# Substitutions in a minibinder against an OB domain-containing protein

The target is an OB domain-containing protein from Candidatus Aenigmatarchaeota archaeon.

Target sequence: MAGFKTEPSVWRRVSEINPNLDTRVRILGKIIDPQEGFFVMDDGSGNITVSYSDESPKPEELKQGLLVRVIGFVIPSEPIELQAEIIHDMSKLNTKYLDILRS

Starting binder sequence: GITITFNVDDAPITQDGDTVTITGKDENGKEVSIIVKEDEVEVTDSNGKTSTLKIKDPEAVLKKILRAFRRSNGPYVTIVIN

Folding the sequences together gives this model.
Amino acid sequence: MAGFKTEPSVWRRVSEINPNLDTRVRILGKIIDPQEGFFVMDDGSGNITVSYSDESPKPEELKQGLLVRVIGFVIPSEPIELQAEIIHDMSKLNTKYLDILRS
Amino acid sequence: GITITFNVDDAPITQDGDTVTITGKDENGKEVSIIVKEDEVEVTDSNGKTSTLKIKDPEAVLKKILRAFRRSNGPYVTIVIN
């Protein structure tokens, strides 16, 4: 599959995602509405719905308030959504380091 | 200095106390890691070889590493530790 030549992910704030240009993005934010198979997250610039499958590497529990880094594919719906490829738990990293990743 | 390459999309960053661990894989899928402690950095390369550098400012070292991750357009970032 062409996935081993997968388009590089780019860092974005939610408000910066351009569905006409961005294919894979990296975002960092908090889960504000966890649901079965998806959640809404907020990164301070906006909210976005993130869907995921059981096969996606992810934290054991995706709960409200959890700080996560999502690598995902942009779904050019209205509003735009992400399909998560990987979800990392970022909640244990000191805020001074997180600010660098968010800047 | 030490040079190491990570896949930015699969490089978990964890912290336990004052120790920050970055683990991941290089462009060949081989495991690599950086462990930043209070007075040293341990780098494990794709051959499993661990190198240790004494450091005086672990926060500055970490900030440099994290800026490299943040600025990368992927899929791989190369980090230089001096």

Every binding outcome is a prediction drawn from a computed structure, and nothing is measured.

## 1. p.Arg70Asn

Provided p.Arg70Asn is present, the binder's hold is predicted to loosen relative to the starting design, which remains the reference (the best design so far). In the binder's helix, Arg70 lies against target Trp11 and Leu101 and hydrogen-bonds to the backbone of Leu101 and Ser103. Asn70 keeps the packing and adds a backbone bond to target Arg26, but loses both original bonds, probably because it is too short.

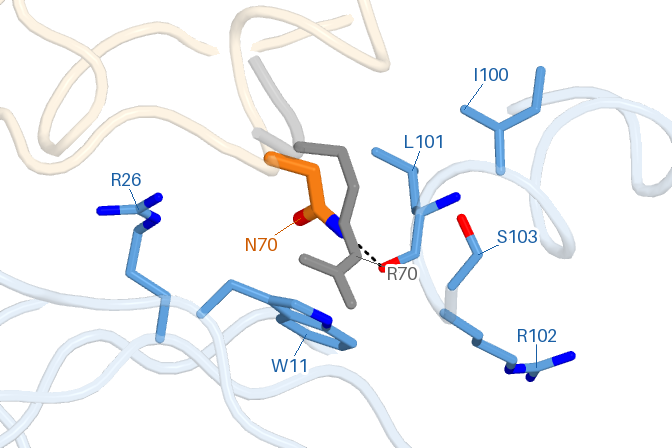
Binder p.Arg70Asn, old side chain gray and new orange, with target residues including Trp11, Leu101 and Ser103 in blue. These views use one predicted model apiece and draw its polar contacts as dashes; the description keeps to bonds found in a majority of the models.

## 2. p.Gln15Leu

When introduced into this binder, p.Gln15Leu greatly impairs predicted binding and is discarded. Gln15, on the binder's second strand, rests on target Leu93 and hydrogen-bonds to the backbone of target Asn94. A leucine side chain cannot make that bond, but the variant cannot be placed reliably, so its contacts are unknown.

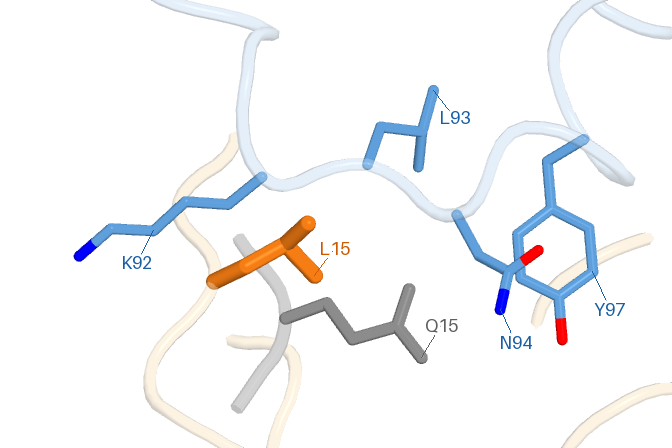
Binder p.Gln15Leu beside target Leu93 and Asn94.

## 3. p.Asp9Glu

Modeling indicates that p.Asp9Glu may render the binder more potent at binding than the reference, and it is carried forward. Binder loop residue Asp9 forms a salt bridge with target Arg24, hydrogen-bonds to Ser9 and touches Ile71. Glu9 preserves these contacts, and also packs against Ser9 and bonds to its backbone. The extra methylene plausibly improves reach while retaining the charge.

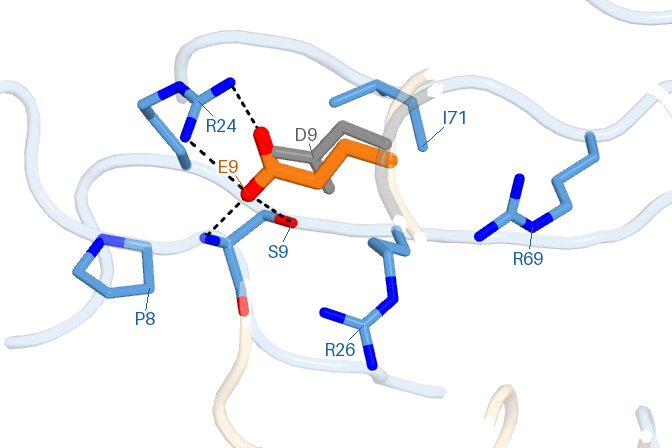
Binder p.Asp9Glu with target Ser9, Arg24 and Ile71.

## 4. p.Pro12Leu

In the model, p.Pro12Leu renders the binder neither clearly more nor less potent at binding, so the reference stands. Either residue in this binder loop contacts target His88. Binder Ala11 gains a backbone hydrogen bond to His88 while binder Asp10 leaves target Ile86, among other shifts that may cancel out.

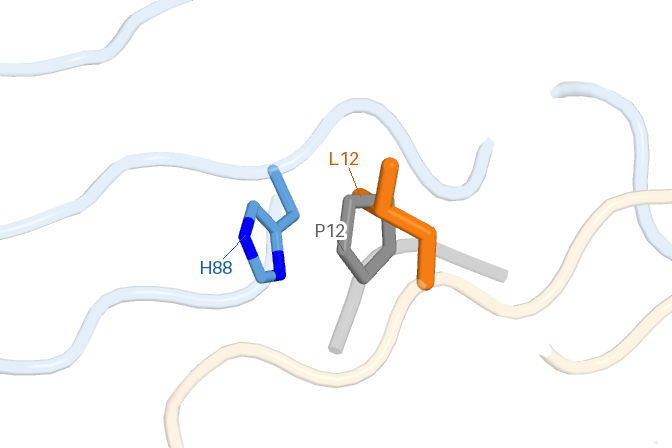
Binder p.Pro12Leu next to target His88.

## 5. p.Leu66Val

The substitution p.Leu66Val leaves the design about an equally good predicted binder and is not retained. From the binder's helix, both leucine and valine meet Tyr97, Ile100 and Leu101 on a target helix. This hydrophobic patch apparently tolerates the smaller aliphatic side chain.

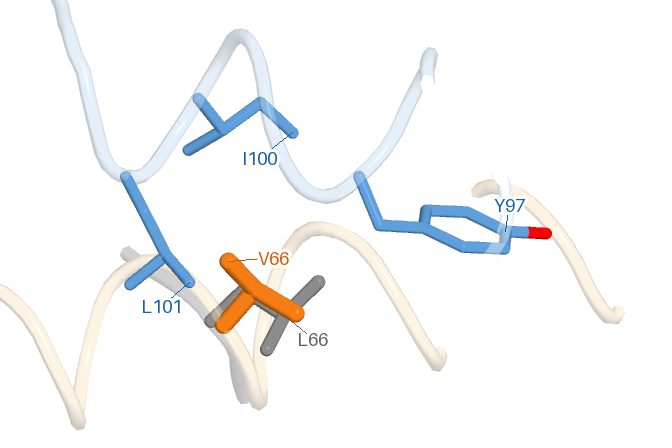
Binder p.Leu66Val with target Tyr97, Ile100 and Leu101.

## 6. p.Phe69Ile

Provided p.Phe69Ile is present, the binder's hold is expected to tighten, and this variant becomes the reference. Phe69, in the binder's helix, lies against target Arg69 and makes a backbone hydrogen bond to target Arg26, whereas Ile69 only grazes Arg26 and Leu101. These local contacts do not explain the gain. It may be indirect, as binder Lys63 regains contact with target Tyr97 and binder Arg70 its bond to the target Leu101 backbone.

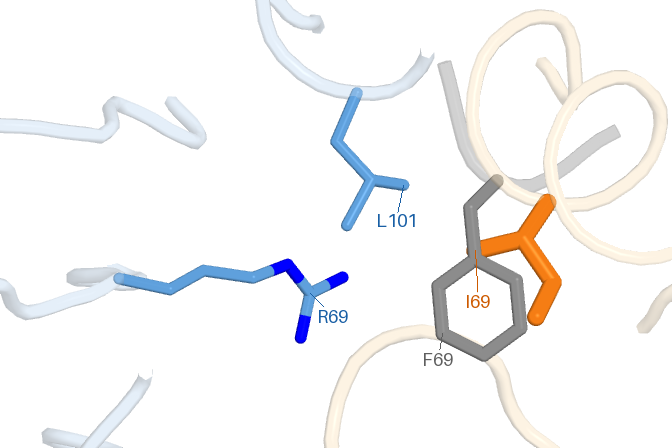
Binder p.Phe69Ile near target Arg69 and Leu101.

## 7. p.Pro12Leu

When introduced into the updated reference, p.Pro12Leu has essentially no effect on predicted binding, and Pro12 stays. The loop position still touches target His88. Binder Ala11 again gains a backbone bond to His88 as binder Asp10 loses target Ile86, suggesting an even trade.

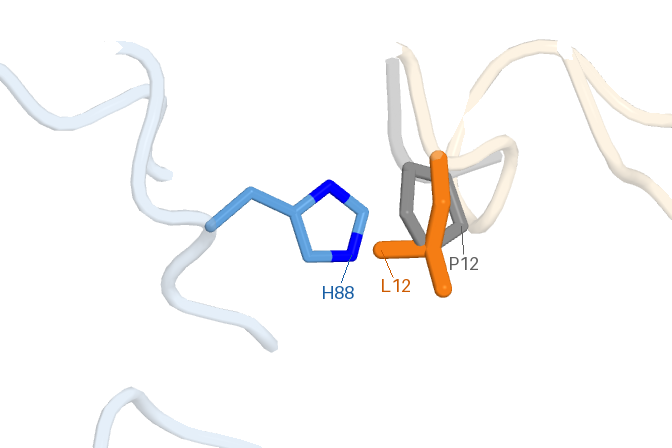
Binder p.Pro12Leu alongside target His88.

## 8. p.Glu9Tyr

Predictions indicate that p.Glu9Tyr may render the binder far less potent at binding than the reference, which keeps Glu9. Tyr9 contacts target Phe4, Ser9, Arg26 and Ile71 and still bonds to the Ser9 backbone. However, the salt bridge to target Arg24 disappears, as does binder Val8's backbone bond to target Arg69. Broader aromatic packing seems a poor replacement for negative charge here.

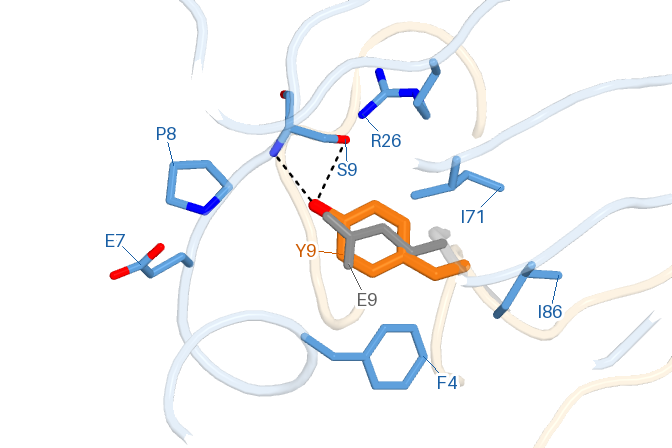
Binder p.Glu9Tyr among target Phe4, Ser9, Arg26 and Ile71.

## 9. p.Gln15Leu

In the current reference, p.Gln15Leu renders the binder far less potent in predicted binding and is dropped. Gln15's contacts with target Leu93 and Asn94 again give way to an unreliable placement. The substitutions retained at binder positions 9 and 69 do not appear to compensate.

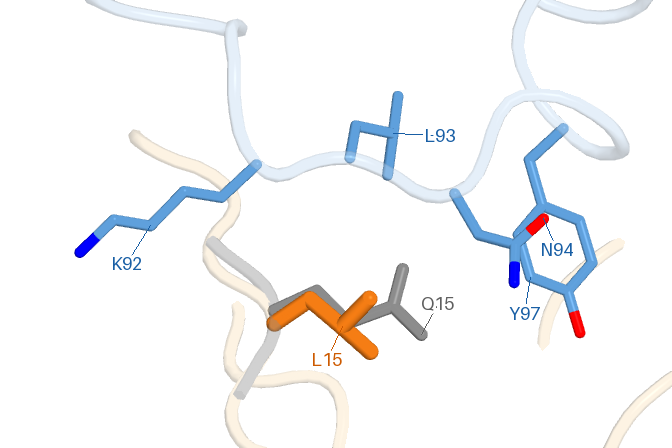
Binder p.Gln15Leu with target Lys92, Leu93, Asn94 and Tyr97.

## 10. p.Val20Asn

The substitution p.Val20Asn leaves the design a much weaker predicted binder and is rejected. Val20, on the binder's third strand, sits against target Leu93, while Asn20 only brushes target Tyr97. Binder Asp10, Pro12 and Ile13 also lose target Ile86, His88 and Met90, respectively. A polar amide probably suits this hydrophobic spot poorly and unsettles nearby packing.

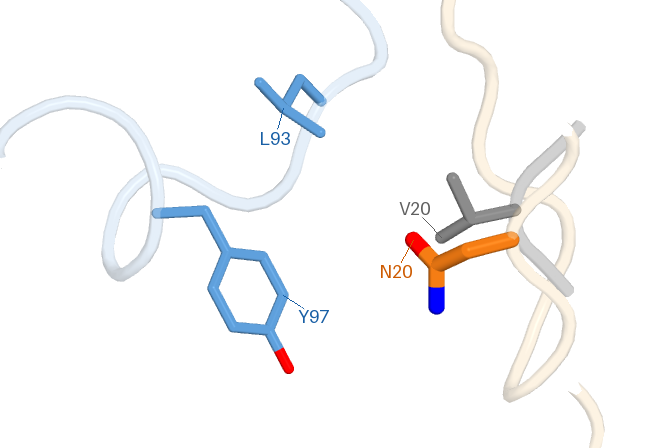
Binder p.Val20Asn near target Leu93 and Tyr97.

## 11. p.Gln15Asn

Provided p.Gln15Asn is present, the binder's hold is predicted to loosen sharply, so the reference is unchanged. Asn15 keeps both the contact with target Leu93 and the bond to the Asn94 backbone. Yet binder Val20, Asp10 and Glu59 lose packing against target Leu93, Ile86 and Lys96, respectively. The shorter amide may preserve its bond only by shifting the surrounding interface.

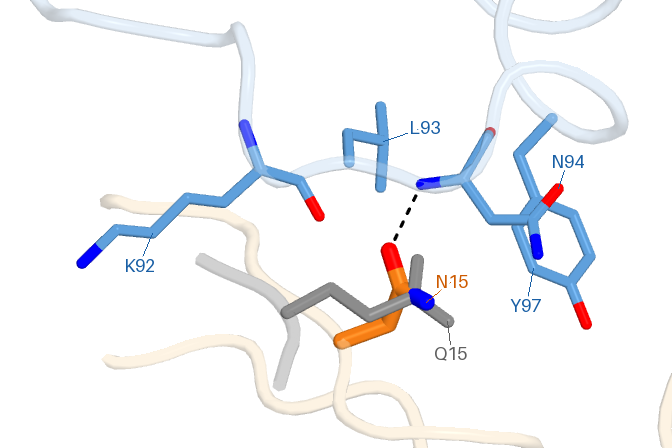
Binder p.Gln15Asn beside target Leu93 and Asn94.

## 12. p.Gly74Lys

When introduced into this binder, p.Gly74Lys improves predicted binding and joins the reference. Both residues at this binder loop position merely skim target Pro8, so direct contacts do not account for the result. Changes elsewhere may contribute: binder Ile13 trades target Met90 for Leu101 and binder Val20 gains target Tyr97, although binder Glu59 loses packing against target Lys96.

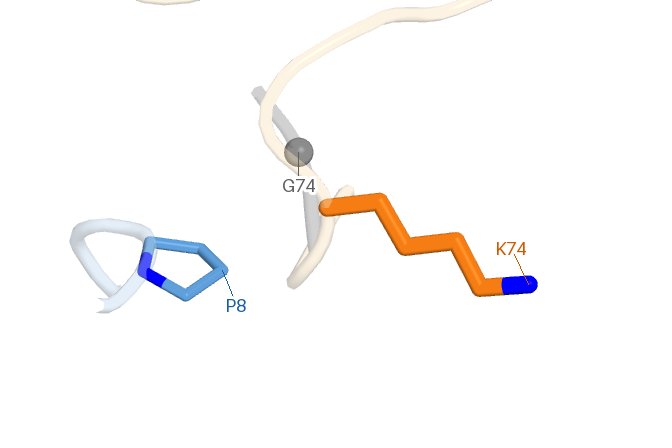
Binder p.Gly74Lys near target Pro8.

## 13. p.Gln15Tyr

According to the model, p.Gln15Tyr may render the binder much less potent at binding than the reference, and it is set aside. No dependable bound arrangement emerges to compare with Gln15's contacts at target Leu93 and Asn94. Taken with leucine and asparagine, the result suggests that this strand position needs both glutamine's length and its amide.

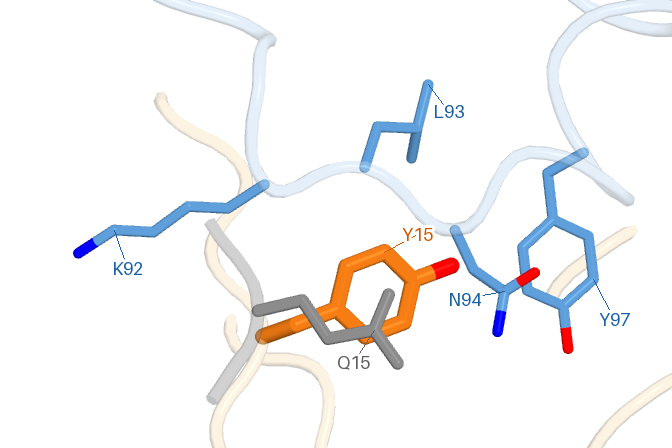
Binder p.Gln15Tyr with target Leu93, Asn94 and Tyr97.

## 14. p.Pro75Phe

The substitution p.Pro75Phe renders the binder more potent in predicted binding and is carried forward. Binder loop residue Pro75 touches only target Pro8, whereas Phe75 spans Glu7 and Pro8. The larger ring probably helps by covering more of this target loop. Binder Ile13 also returns from target Leu101 to Met90, and binder Glu59 again packs against target Lys96.

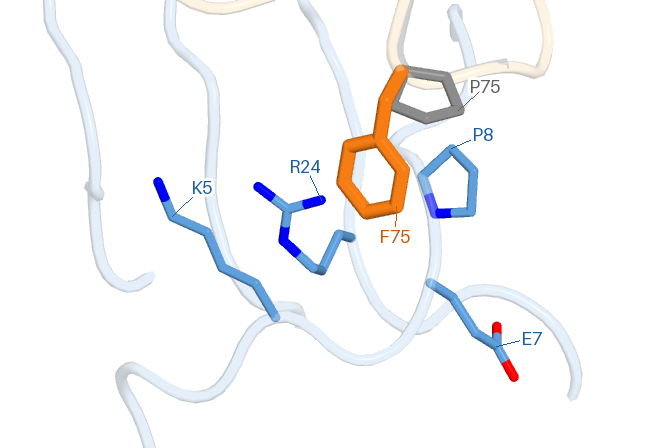
Binder p.Pro75Phe beside target Glu7 and Pro8.

## 15. p.Glu9Lys

The substitution p.Glu9Lys leaves the design a weaker predicted binder, and Glu9 is kept. Lys9 forms a salt bridge with target Glu85, whose negative charge lies close to that of Glu9 in the reference. It also gives up the hydrogen bonds to target Ser9 and replaces the bridge to target Arg24 with a like-charge pairing. The Arg24 and Ser9 interactions appear more valuable.

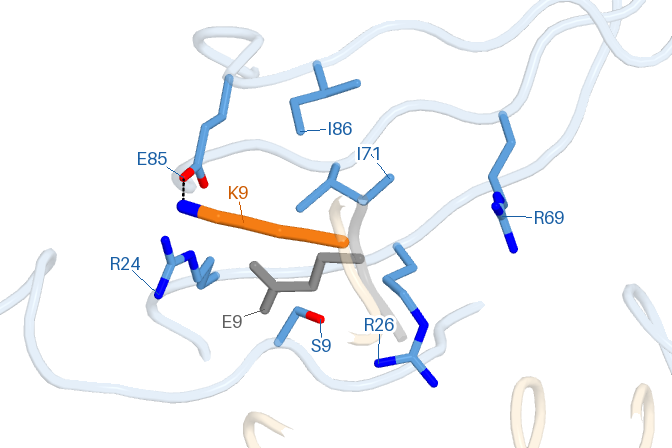
Binder p.Glu9Lys with target Ser9, Arg24 and Glu85.

## 16. p.Arg70Lys

Provided p.Arg70Lys is present, the binder's hold is expected to loosen, and the reference retains Arg70. Lys70 keeps the packing against target Trp11 and Leu101 and the hydrogen bonds to Arg26 and Ser103, and adds a bond to the target Ile100 backbone. The contacts therefore do not explain the loss. Since asparagine also fares worse, arginine's broad guanidinium group may matter beyond its charge.

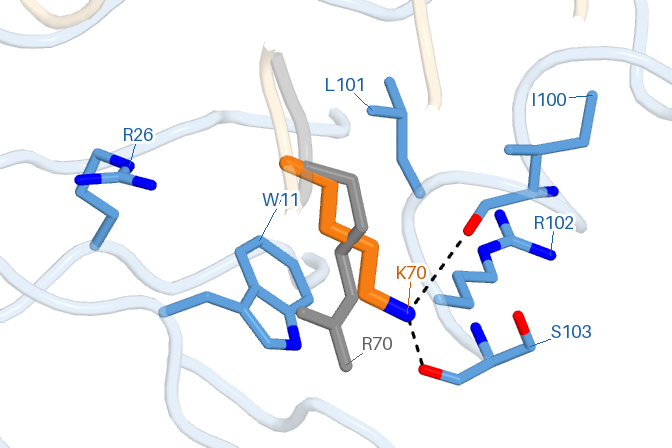
Binder p.Arg70Lys with target Trp11, Ile100, Leu101 and Ser103.

## Final design and target preferences

The best design carries p.Asp9Glu + p.Phe69Ile + p.Gly74Lys + p.Pro75Phe. It is predicted to bind far better than the starting design, and its interface is modeled with confidence.

Final binder sequence: GITITFNVEDAPITQDGDTVTITGKDENGKEVSIIVKEDEVEVTDSNGKTSTLKIKDPEAVLKKILRAIRRSNKFYVTIVIN

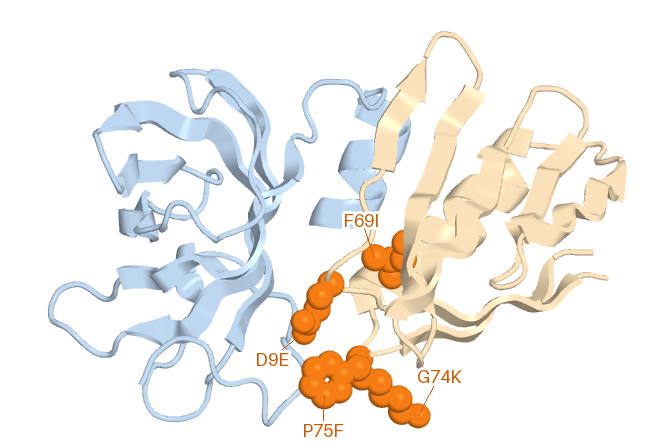
The final complex, with the target pale blue, the binder pale orange and the substituted side chains as orange spheres.

The predictions favor glutamate at binder position 9, facing target Ser9 and Arg24; glutamine at 15, reaching target Leu93 and the Asn94 backbone; and arginine at 70, against target Trp11, Leu101 and Ser103. They also favor hydrophobic support from binder Val20 on target Leu93, leucine or valine at 66 on the target helix, and binder Phe75 over target Glu7 and Pro8. Binder Ile69 and Lys74 are preferred for less evident reasons, while position 12 accepts proline or leucine.

The largest predicted losses come from leucine, asparagine or tyrosine at binder position 15, asparagine at 20 and tyrosine at 9. The predictions also argue against lysine at 9, and against asparagine or lysine at 70.